Q: The target is a TFIIS central domain-containing protein from Cunninghamellaceae: MSDTIRQKSTELLQHALGENERLAREIEQAIFDLNPQTDDAAYKNAIRSHVFNLKDPSNPSLKEKVLAGTIDPLWFAEMDANAMASLDRRQSNEILRRSSLLDSLDTEQAKPMKRDLDDPDGYHD

The starting antibody Fv, with each chain numbered sequentially, is: VH: QVQLVQSGAELKKPGSSVKVSCKASGYNLTRLIINWVKQAPGQGLEWIGRILLGSGLTHYNQDFKDKATLTVDKSTNTAYMELSSLRSEDTAVYYCARSKLGSLLDWGQGTLVTVSS VL: DIQMTQSPSTLSASVGDRVTITCKASENIYKSLSWYQQKPGKAPKLLIYGASTLHTGVPSRFSGSGSGTDFTLTISSLQPDDFATYYCGQGFLGYITFGQGTKVEVK

Predicted structure:
Amino acid sequence: MSDTIRQKSTELLQHALGENERLAREIEQAIFDLNPQTDDAAYKNAIRSHVFNLKDPSNPSLKEKVLAGTIDPLWFAEMDANAMASLDRRQSNEILRRSSLLDSLDTEQAKPMKRDLDDPDGYHD
Amino acid sequence: QVQLVQSGAELKKPGSSVKVSCKASGYNLTRLIINWVKQAPGQGLEWIGRILLGSGLTHYNQDFKDKATLTVDKSTNTAYMELSSLRSEDTAVYYCARSKLGSLLDWGQGTLVTVSS
Amino acid sequence: DIQMTQSPSTLSASVGDRVTITCKASENIYKSLSWYQQKPGKAPKLLIYGASTLHTGVPSRFSGSGSGTDFTLTISSLQPDDFATYYCGQGFLGYITFGQGTKVEVK
């Protein structure tokens, strides 16, 4: 994982978090530590997913809770895309329905295929 | 498979401090989230906080933020909990445990801390 | 903070009995609930996570159910090894709280 990619990831998170550089660094470091060091794609996908969900205009309560500290940075870094999307809707639907994936998989149920989205995070995927 | 091994029992006087260690075994352990849990004699379980082994990022139970300090040493894959200004109500078994998504999967064997005048 | 209330506090049972323990959260925790077993002098052991998923190596006589605020641990046919204290624990949003425990003891 290059330092240039990590610096860009931090900048994308910082922008999504409305100028909170310290919080962006903490979240980036947690996402980096939680993903396999031998798999740059896993890290990049996690960063892209988190940036997308923070910037989703239909998902304002996620950003608010992360900024307020109601969702702590380590918990936020652990969330997959599905959990992040479910939390924002504030529906009676499950937010963390599939914690059964604790030991085997970390993001498989959080496929970013819920909608047709462009990728604003600056990666070439 | 993660294994957590804690340091041995401690007998301490009021007003002193104690540092309990929790060593993780394995490879690529930076992703482990280590939690600390208190169990006073004959009592239930009380969560103290957690720390990400790779970076030292912490999250504390508010009731313990002035009592416990969590740190890591990445070079030895060891998490530490320091309890300050010890009092008799700090007498307990302290566990470390690895979490994922809020579930405590692997537990250390526990460390008895006894505070006695 | 999310408070977890277990009932009963103590349960007397015989080998072969069906045992049910309940846990109630003070607010919606969805399925972010785990069940732990603890024997005297030993660390707790994870039994069930995600409200209903058995952890590796846990016997199939254990089952969990529920979502939202009301959760249940069931032991379909109690065995001698099952006399222990059981805790529920929630980890919603990373902050962990436990129920007060349920001691299952020989009748």
């Amino acid at each position: 994982m290059s330092d240039t990619i990590r610096q860009k990831s931090t900048e994308l998170l910082q922008h999504a978090l409305g100028e909170n550089e310290r919080l962006a660094r903490e979240i980036e470091q947690a996402i980096f530590d939680l993903n396999p060091q031998t798999d740059d794609a896993a890290y990049k996908n996690a960063i892209r997913s988190h940036v997308f969900n923070l910037k989703d205009p239909s998902n304002p309560s996620l950003k608010e809770k992360v900024l307020a500290g109601t969702i702590d940075p380590l918990w936020f870094a652990e969330m997959d895309a599905n959990a992040m999307a479910s939390l924002d809707r504030r529906q009676s639907n499950e937010i963390l329905r599939r914690s059964s994936l604790l030991d085997s998989l970390d993001t498989e149920q959080a496929k970013p295929m819920k909608r047709d989205l462009d990728d604003p995070d600056g990666y070439h995927d | 498979q993660v294994q957590l091994v804690q340091s041995g029992a401690e007998l301490k006087k009021p007003g002193s401090s104690v540092k309990v260690s929790c060593k993780a075994s394995g490879y690529n352990l930076t992703r482990l989230i280590i939690n600390w849990v208190k169990q006073a004699p004959g009592q239930g379980l009380e969560w103290i906080g957690r720390i990400l082994l790779g970076s030292g990022l912490t999250h504390y139970n508010q009731d313990f933020k002035d009592k416990a300090t969590l740190t890591v040493d990445k070079s030895t894959n060891t998490a530490y909990m320091e309890l300050s200004s010890l009092r008799s109500e700090d007498t307990a078994v302290y566990y470390c445990a690895r979490s994922k998504l809020g579930s405590l999967l692997d537990w250390g064997q526990g460390t008895l801390v006894t505070v006695s005048s | 903070d999310i408070q977890m209330t277990q009932s009963p506090s103590t349960l007397s049972a015989s080998v072969g009995d069906r045992v049910t323990i309940t846990c109630k959260a003070s607010e919606n925790i969805y399925k972010s609930l785990s069940w732990y077993q603890q024997k005297p002098g030993k660390a707790p052991k994870l039994l069930i996570y995600g409200a209903s998923t058995l952890h590796t190596g846990v016997p199939s006589r254990f089952s969990g159910s529920g979502s939202g605020t009301d959760f249940t641990l069931t032991i379909s046919s109690l065995q001698p090894d099952d006399f222990a204290t059981y805790y529920c624990g929630q980890g919603f949003l990373g902050y962990i709280t436990f129920g007060q425990g349920t001691k299952v003891e020989v009748k």

A: All structures and binding effects here are computed predictions, not laboratory measurements.

Q: Heavy-chain Leu52 rests against target Ala30, Asp33 and Leu74. Is the L52I mutant a stronger or weaker binder than the starting design?

A: A far weaker one, by prediction. No reliable bound arrangement emerges, so contacts cannot explain it. Isoleucine's branch near the backbone may fit this loop poorly.

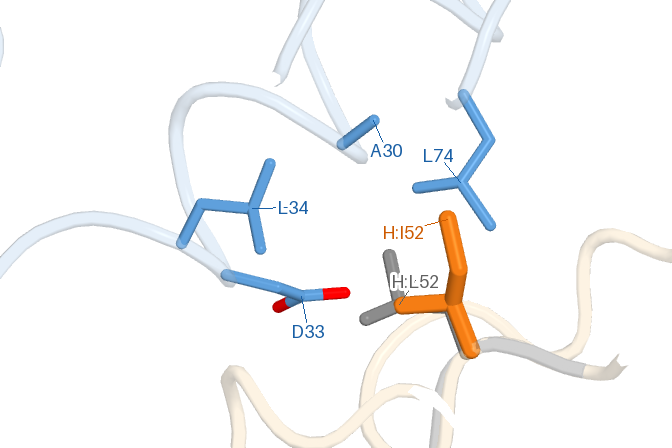
Heavy-chain L52I, overlaid on the earlier pose, with the old side chain gray, the new orange, and target Ala30, Asp33, Leu34 and Leu74 blue. Each close-up shows one of several predicted models, with close polar atoms joined by dashes; a bond that most other predictions lack is treated as absent in the text.

Q: Light-chain Ser32 grazes target Leu96. Does the S32F mutant hold on more tightly?

A: In the prediction, yes, and it becomes the current lead. The antibody shifts, Phe32 meets target Trp75, and heavy-chain Thr30 hydrogen-bonds to target Gln37. A larger nonpolar side chain probably covers the tryptophan better.

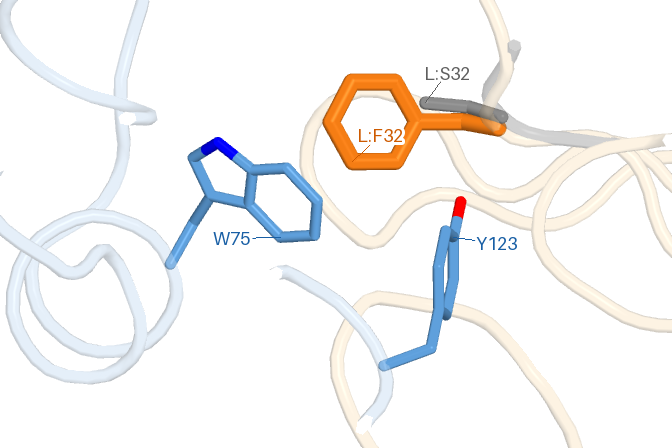
Light-chain S32F, with target Trp75 and Tyr123.

Q: Heavy-chain Arg31 touches target Leu34 and shares a backbone hydrogen bond with Asp33. Heavy-chain Leu101 contacts target Trp75, Glu78 and Tyr123. Would R31K with L101S bind less well than the current lead?

A: Yes, it is predicted to bind far less well. Lys31 preserves arginine's contacts, but Ser101 keeps only a backbone hydrogen bond to target Glu78, and the antibody moves. Losing leucine's packing is the likelier cause, though neither substitution is isolated.

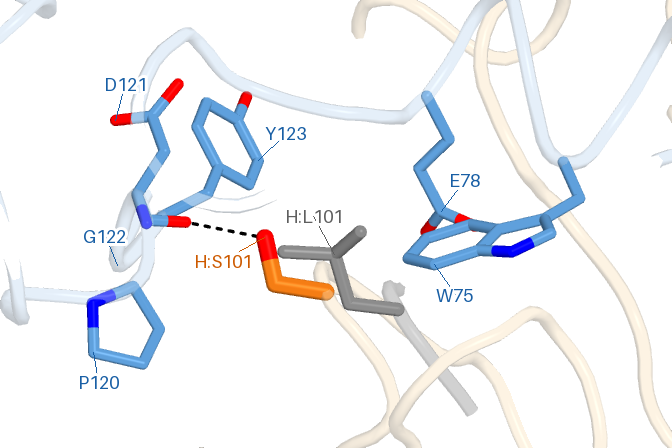
Heavy-chain L101S, with target Trp75, Glu78 and Tyr123.

Q: Is heavy-chain L101F, replacing that same leucine alone, likely to hurt the interaction?

A: Yes, it is expected to. Phe101 still reaches target Trp75 and Glu78, but the pose changes, losing target Tyr123 and the bond to Gln37. Shape seems to matter as well as hydrophobicity.

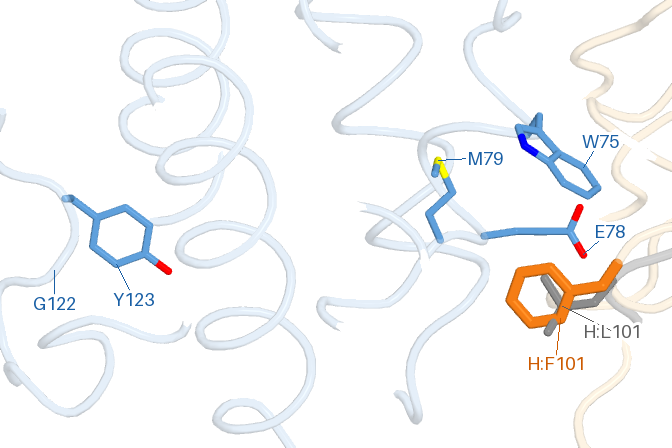
Heavy-chain L101F, with target Trp75, Glu78, Met79 and Tyr123.

Q: Light-chain Phe32 lies against target Trp75, which light-chain Gly91 only brushes. How does F32M with G91P compare with the current lead in affinity?

A: It is predicted to outperform it, and both substitutions carry forward. Met32 and Pro91 both press against Trp75, and light-chain Leu93 reaches target Ile71. This nonpolar packing may outweigh the loss of heavy-chain Thr30's hydrogen bonds and heavy-chain Arg50's salt bridge to target Glu78. Neither substitution can be credited alone.

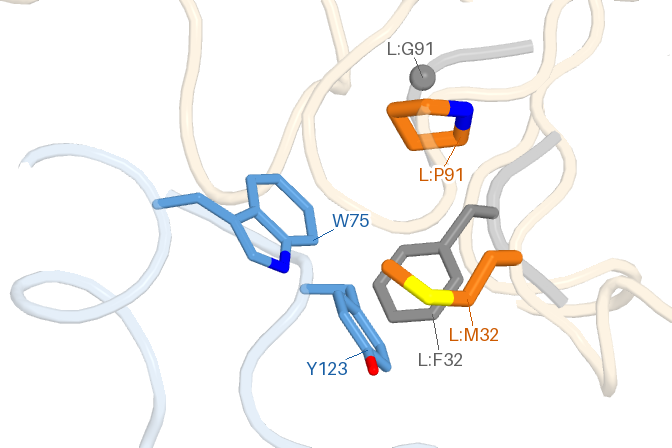
Light-chain F32M and G91P, with target Trp75 and Tyr123.

Q: Heavy-chain Leu57 touches target Glu26, Pro73 and Leu74, while heavy-chain Leu101 holds target Glu78. Does L57K with L101Q make a stronger or weaker binder?

A: A much weaker one, as modelled. Lys57 finds no stable partner, and Gln101 hydrogen-bonds to target Asp80 instead. The antibody shifts, gaining light-chain contacts but losing heavy-chain ones around target Ala30. Polar side chains probably cannot replace the leucines' packing.

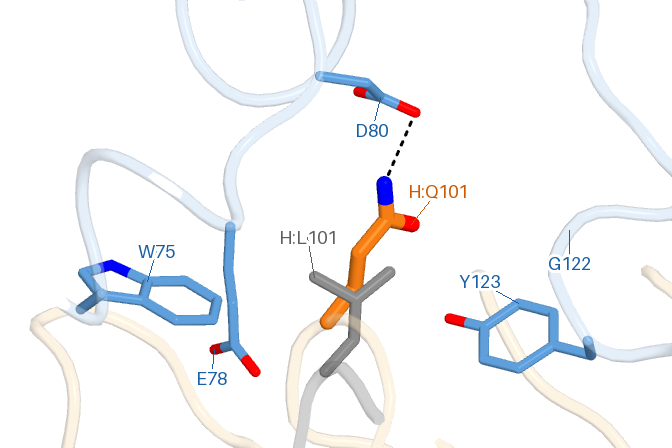
Heavy-chain L101Q, with target Trp75, Glu78 and Asp80.

Q: Heavy-chain Gly102 scarcely reaches target Trp75. Does G102L tighten the grip?

A: Seemingly not; the predicted grip loosens. Leu102 contacts Trp75, but the pose changes, separating light-chain Pro91 from that ring and light-chain Leu93 from target Ile71. The added bulk appears to displace better contacts.

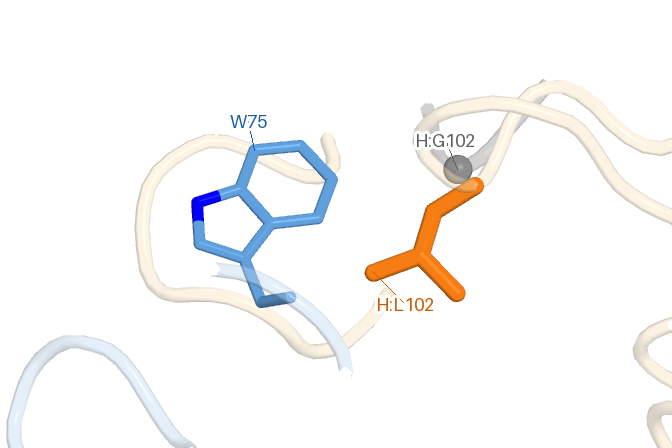
Heavy-chain G102L, with target Trp75.

Q: Heavy-chain Leu52 still meets target Ala30, Asp33 and Leu74, and light-chain Tyr30 leans on target Arg90. Would L52G with Y30Q bind less well?

A: No, it is predicted to bind better, and becomes the current lead. Gln30 keeps the Arg90 contact and hydrogen-bonds to target Ser86 through both that residue's backbone and side chain. Light-chain Leu93 gains target Lys65. Gly52 only skims target Leu74, and nearby heavy-chain contacts thin out. The new bonds may compensate, or glycine may relax its loop; the effects cannot be separated.

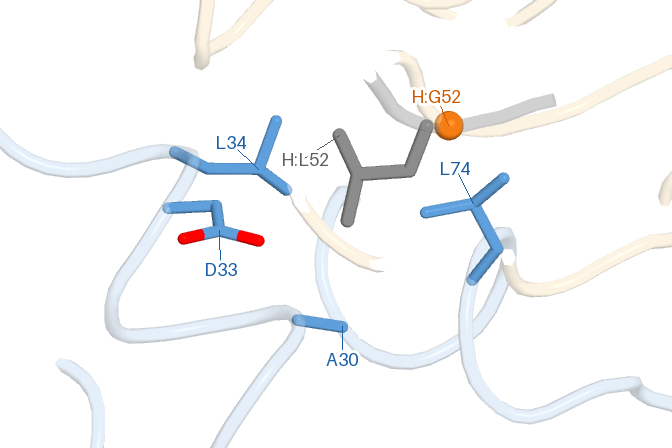
Heavy-chain L52G, with target Ala30, Asp33, Leu34 and Leu74.

Q: Heavy-chain Arg50 forms a salt bridge with target Asp72 and, like light-chain Pro91, touches target Trp75. Is R50G with P91Y likely to hurt?

A: Yes, severely, by prediction. Gly50 has no charge to pair with Asp72, Tyr91 makes no lasting contact, and light-chain Met32 leaves Trp75 as the antibody moves. A new salt bridge between light-chain Glu27 and target Arg90 apparently cannot compensate.

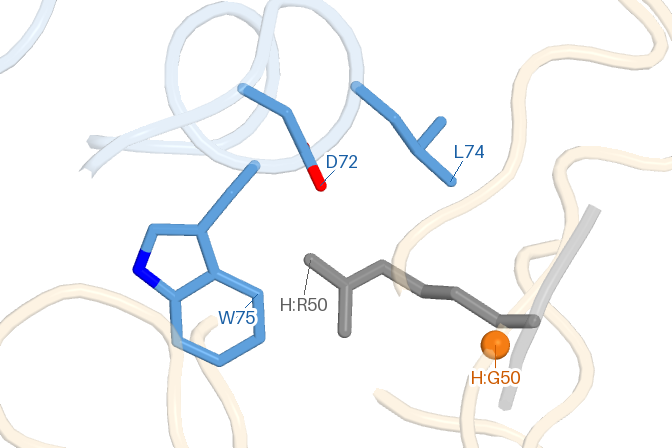
Heavy-chain R50G, with target Asp72, Leu74 and Trp75.

Q: Heavy-chain Arg31 touches target Leu34, and heavy-chain Arg50 pairs with target Asp72. How does R31Y with R50P compare in affinity?

A: Its predicted affinity falls far short of the current lead's. In an altered pose, Tyr31 spreads over target Leu34, Asn35 and Pro36, while Pro50 just grazes target Leu74. Both mutants lacking Arg50 lose its salt bridge, a plausible shared cause, though each carries another substitution.

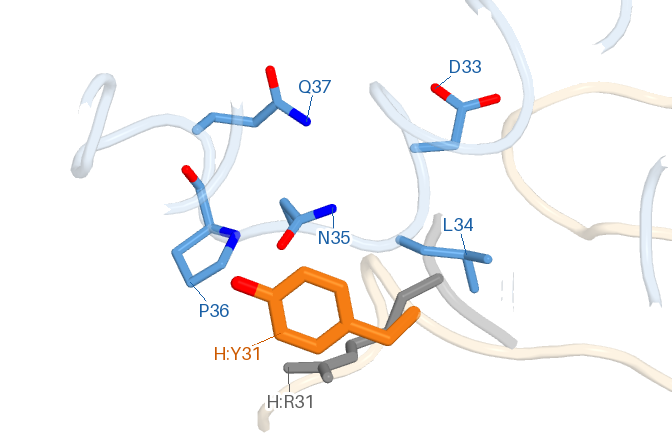
Heavy-chain R31Y, with target Leu34, Asn35 and Pro36.

Q: Light-chain Phe92 rests on target Arg90, and light-chain Gly94 brushes target Trp75. Does F92E with G94M hold on more tightly?

A: Seemingly not; the modelled grip loosens greatly. Met94 reaches target Thr70, but Glu92 settles on no partner, despite Arg90's opposite charge. The antibody shifts, and light-chain Leu93 loses target Lys65. Lost aromatic packing or added bulk could be responsible.

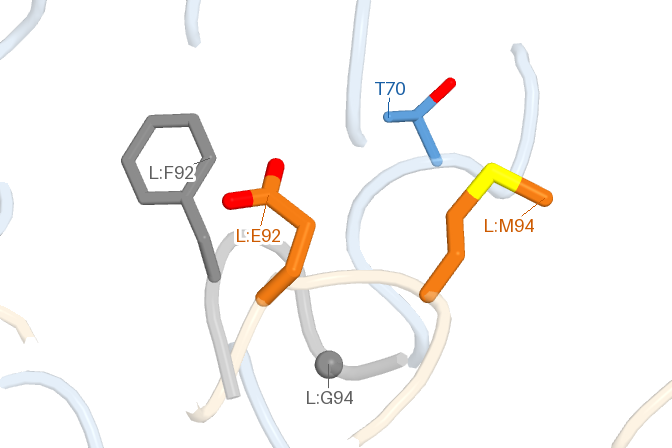
Light-chain F92E and G94M, with target Thr70.

Q: Heavy-chain Leu101 holds target Glu78, while light-chain Gly94 skims target Trp75. Would L101I with G94N bind less well?

A: Yes, less well, according to the prediction. Yet Ile101 keeps leucine's contacts, and Asn94 meets Trp75 and hydrogen-bonds to target Asp72 and the Thr70 backbone. The pose changes and light-chain Leu93 again loses target Lys65, but the contacts offer no clear explanation.

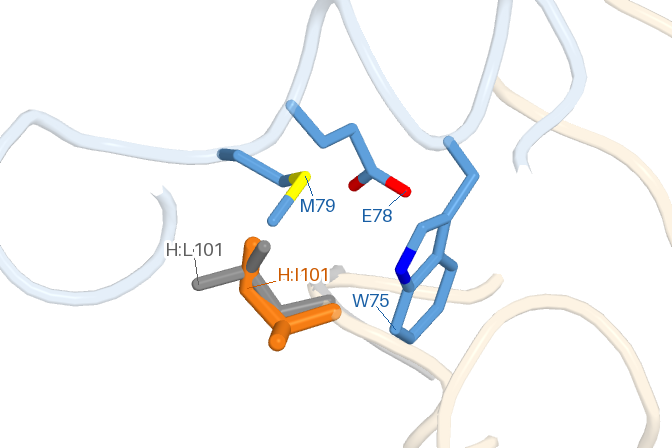
Heavy-chain L101I, with target Trp75, Glu78 and Met79.

Q: Heavy-chain Ser55's backbone hydrogen-bonds to target Asp33, and heavy-chain Gly102 lightly contacts target Trp75 and Glu78. Is S55P with G102Q likely to hurt?

A: Yes, the expected damage is large. Pro55 touches target Ala30 and Asp33 but has no backbone hydrogen to donate. Gln102 meets Trp75 as the antibody shifts and light-chain Met32 and Pro91 leave that ring. The missing bond and crowding may both contribute.

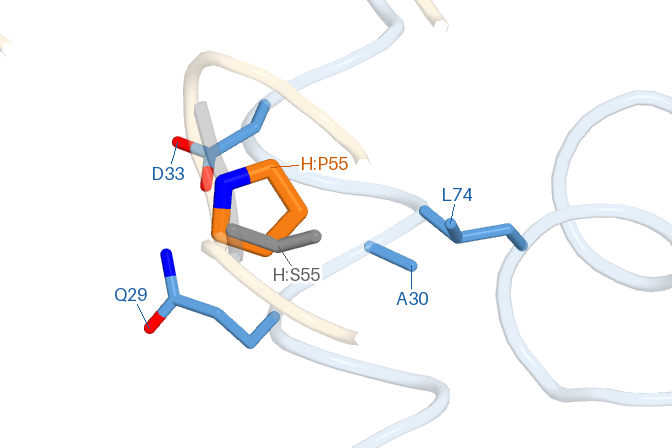
Heavy-chain S55P, with target Gln29, Ala30, Asp33 and Leu74.

Q: How does heavy-chain G102F, replacing that lightly touching glycine alone, compare with the current lead?

A: It falls far short in computed affinity. Phe102 contacts target Trp75, Glu78 and Met79, but heavy-chain Leu101 stops packing against Glu78. With leucine, glutamine and phenylalanine all in weaker mutants, this position probably needs glycine's smallness or flexibility.

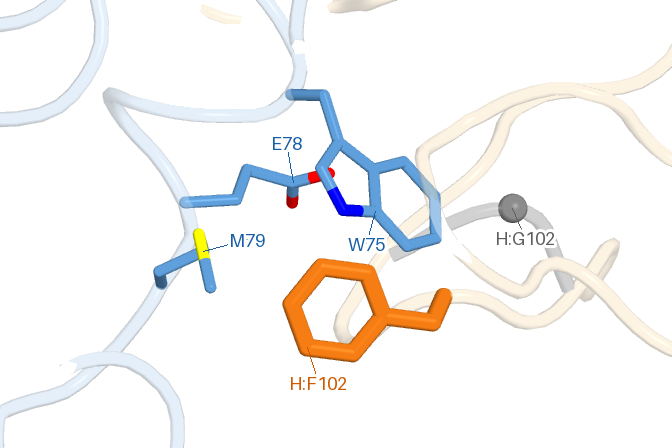
Heavy-chain G102F, with target Trp75, Glu78 and Met79.

Q: Which design is best overall?

A: The one carrying heavy-chain L52G and light-chain Y30Q, S32M and G91P, predicted to bind far better than the start: VH: QVQLVQSGAELKKPGSSVKVSCKASGYNLTRLIINWVKQAPGQGLEWIGRIGLGSGLTHYNQDFKDKATLTVDKSTNTAYMELSSLRSEDTAVYYCARSKLGSLLDWGQGTLVTVSS VL: DIQMTQSPSTLSASVGDRVTITCKASENIQKMLSWYQQKPGKAPKLLIYGASTLHTGVPSRFSGSGSGTDFTLTISSLQPDDFATYYCGQPFLGYITFGQGTKVEVK

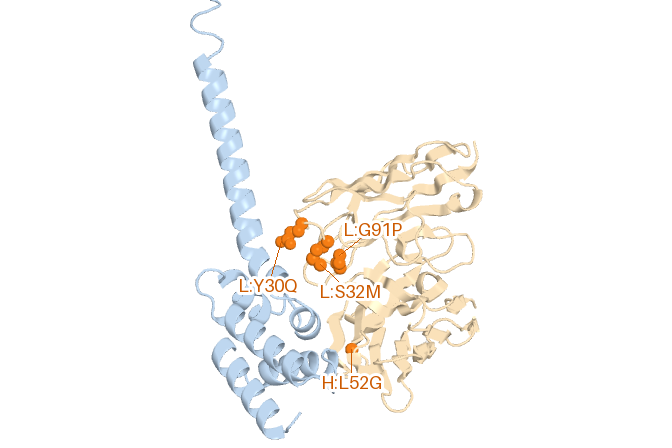
The final complex, with the target pale blue, the binder pale orange, and side chains differing from the start as orange spheres.

Q: What does this target want from a binder?

A: The predictions favor nonpolar cover for target Trp75 from light-chain Met32 and Pro91, with light-chain Leu93 against target Lys65 and Ile71. They also favor heavy-chain Arg50's positive charge at target Asp72, heavy-chain Leu101's shape at target Glu78, light-chain Gln30's hydrogen bonds to target Ser86, and light-chain Phe92's ring against target Arg90.

They disfavor isoleucine at heavy-chain 52, phenylalanine at heavy-chain 101 and bulk at heavy-chain 102. Less certainly, since the evidence comes from paired substitutions, they favor keeping heavy-chain Ser55 and Leu57 and light-chain Gly94, and avoiding polar replacements for the packing leucines.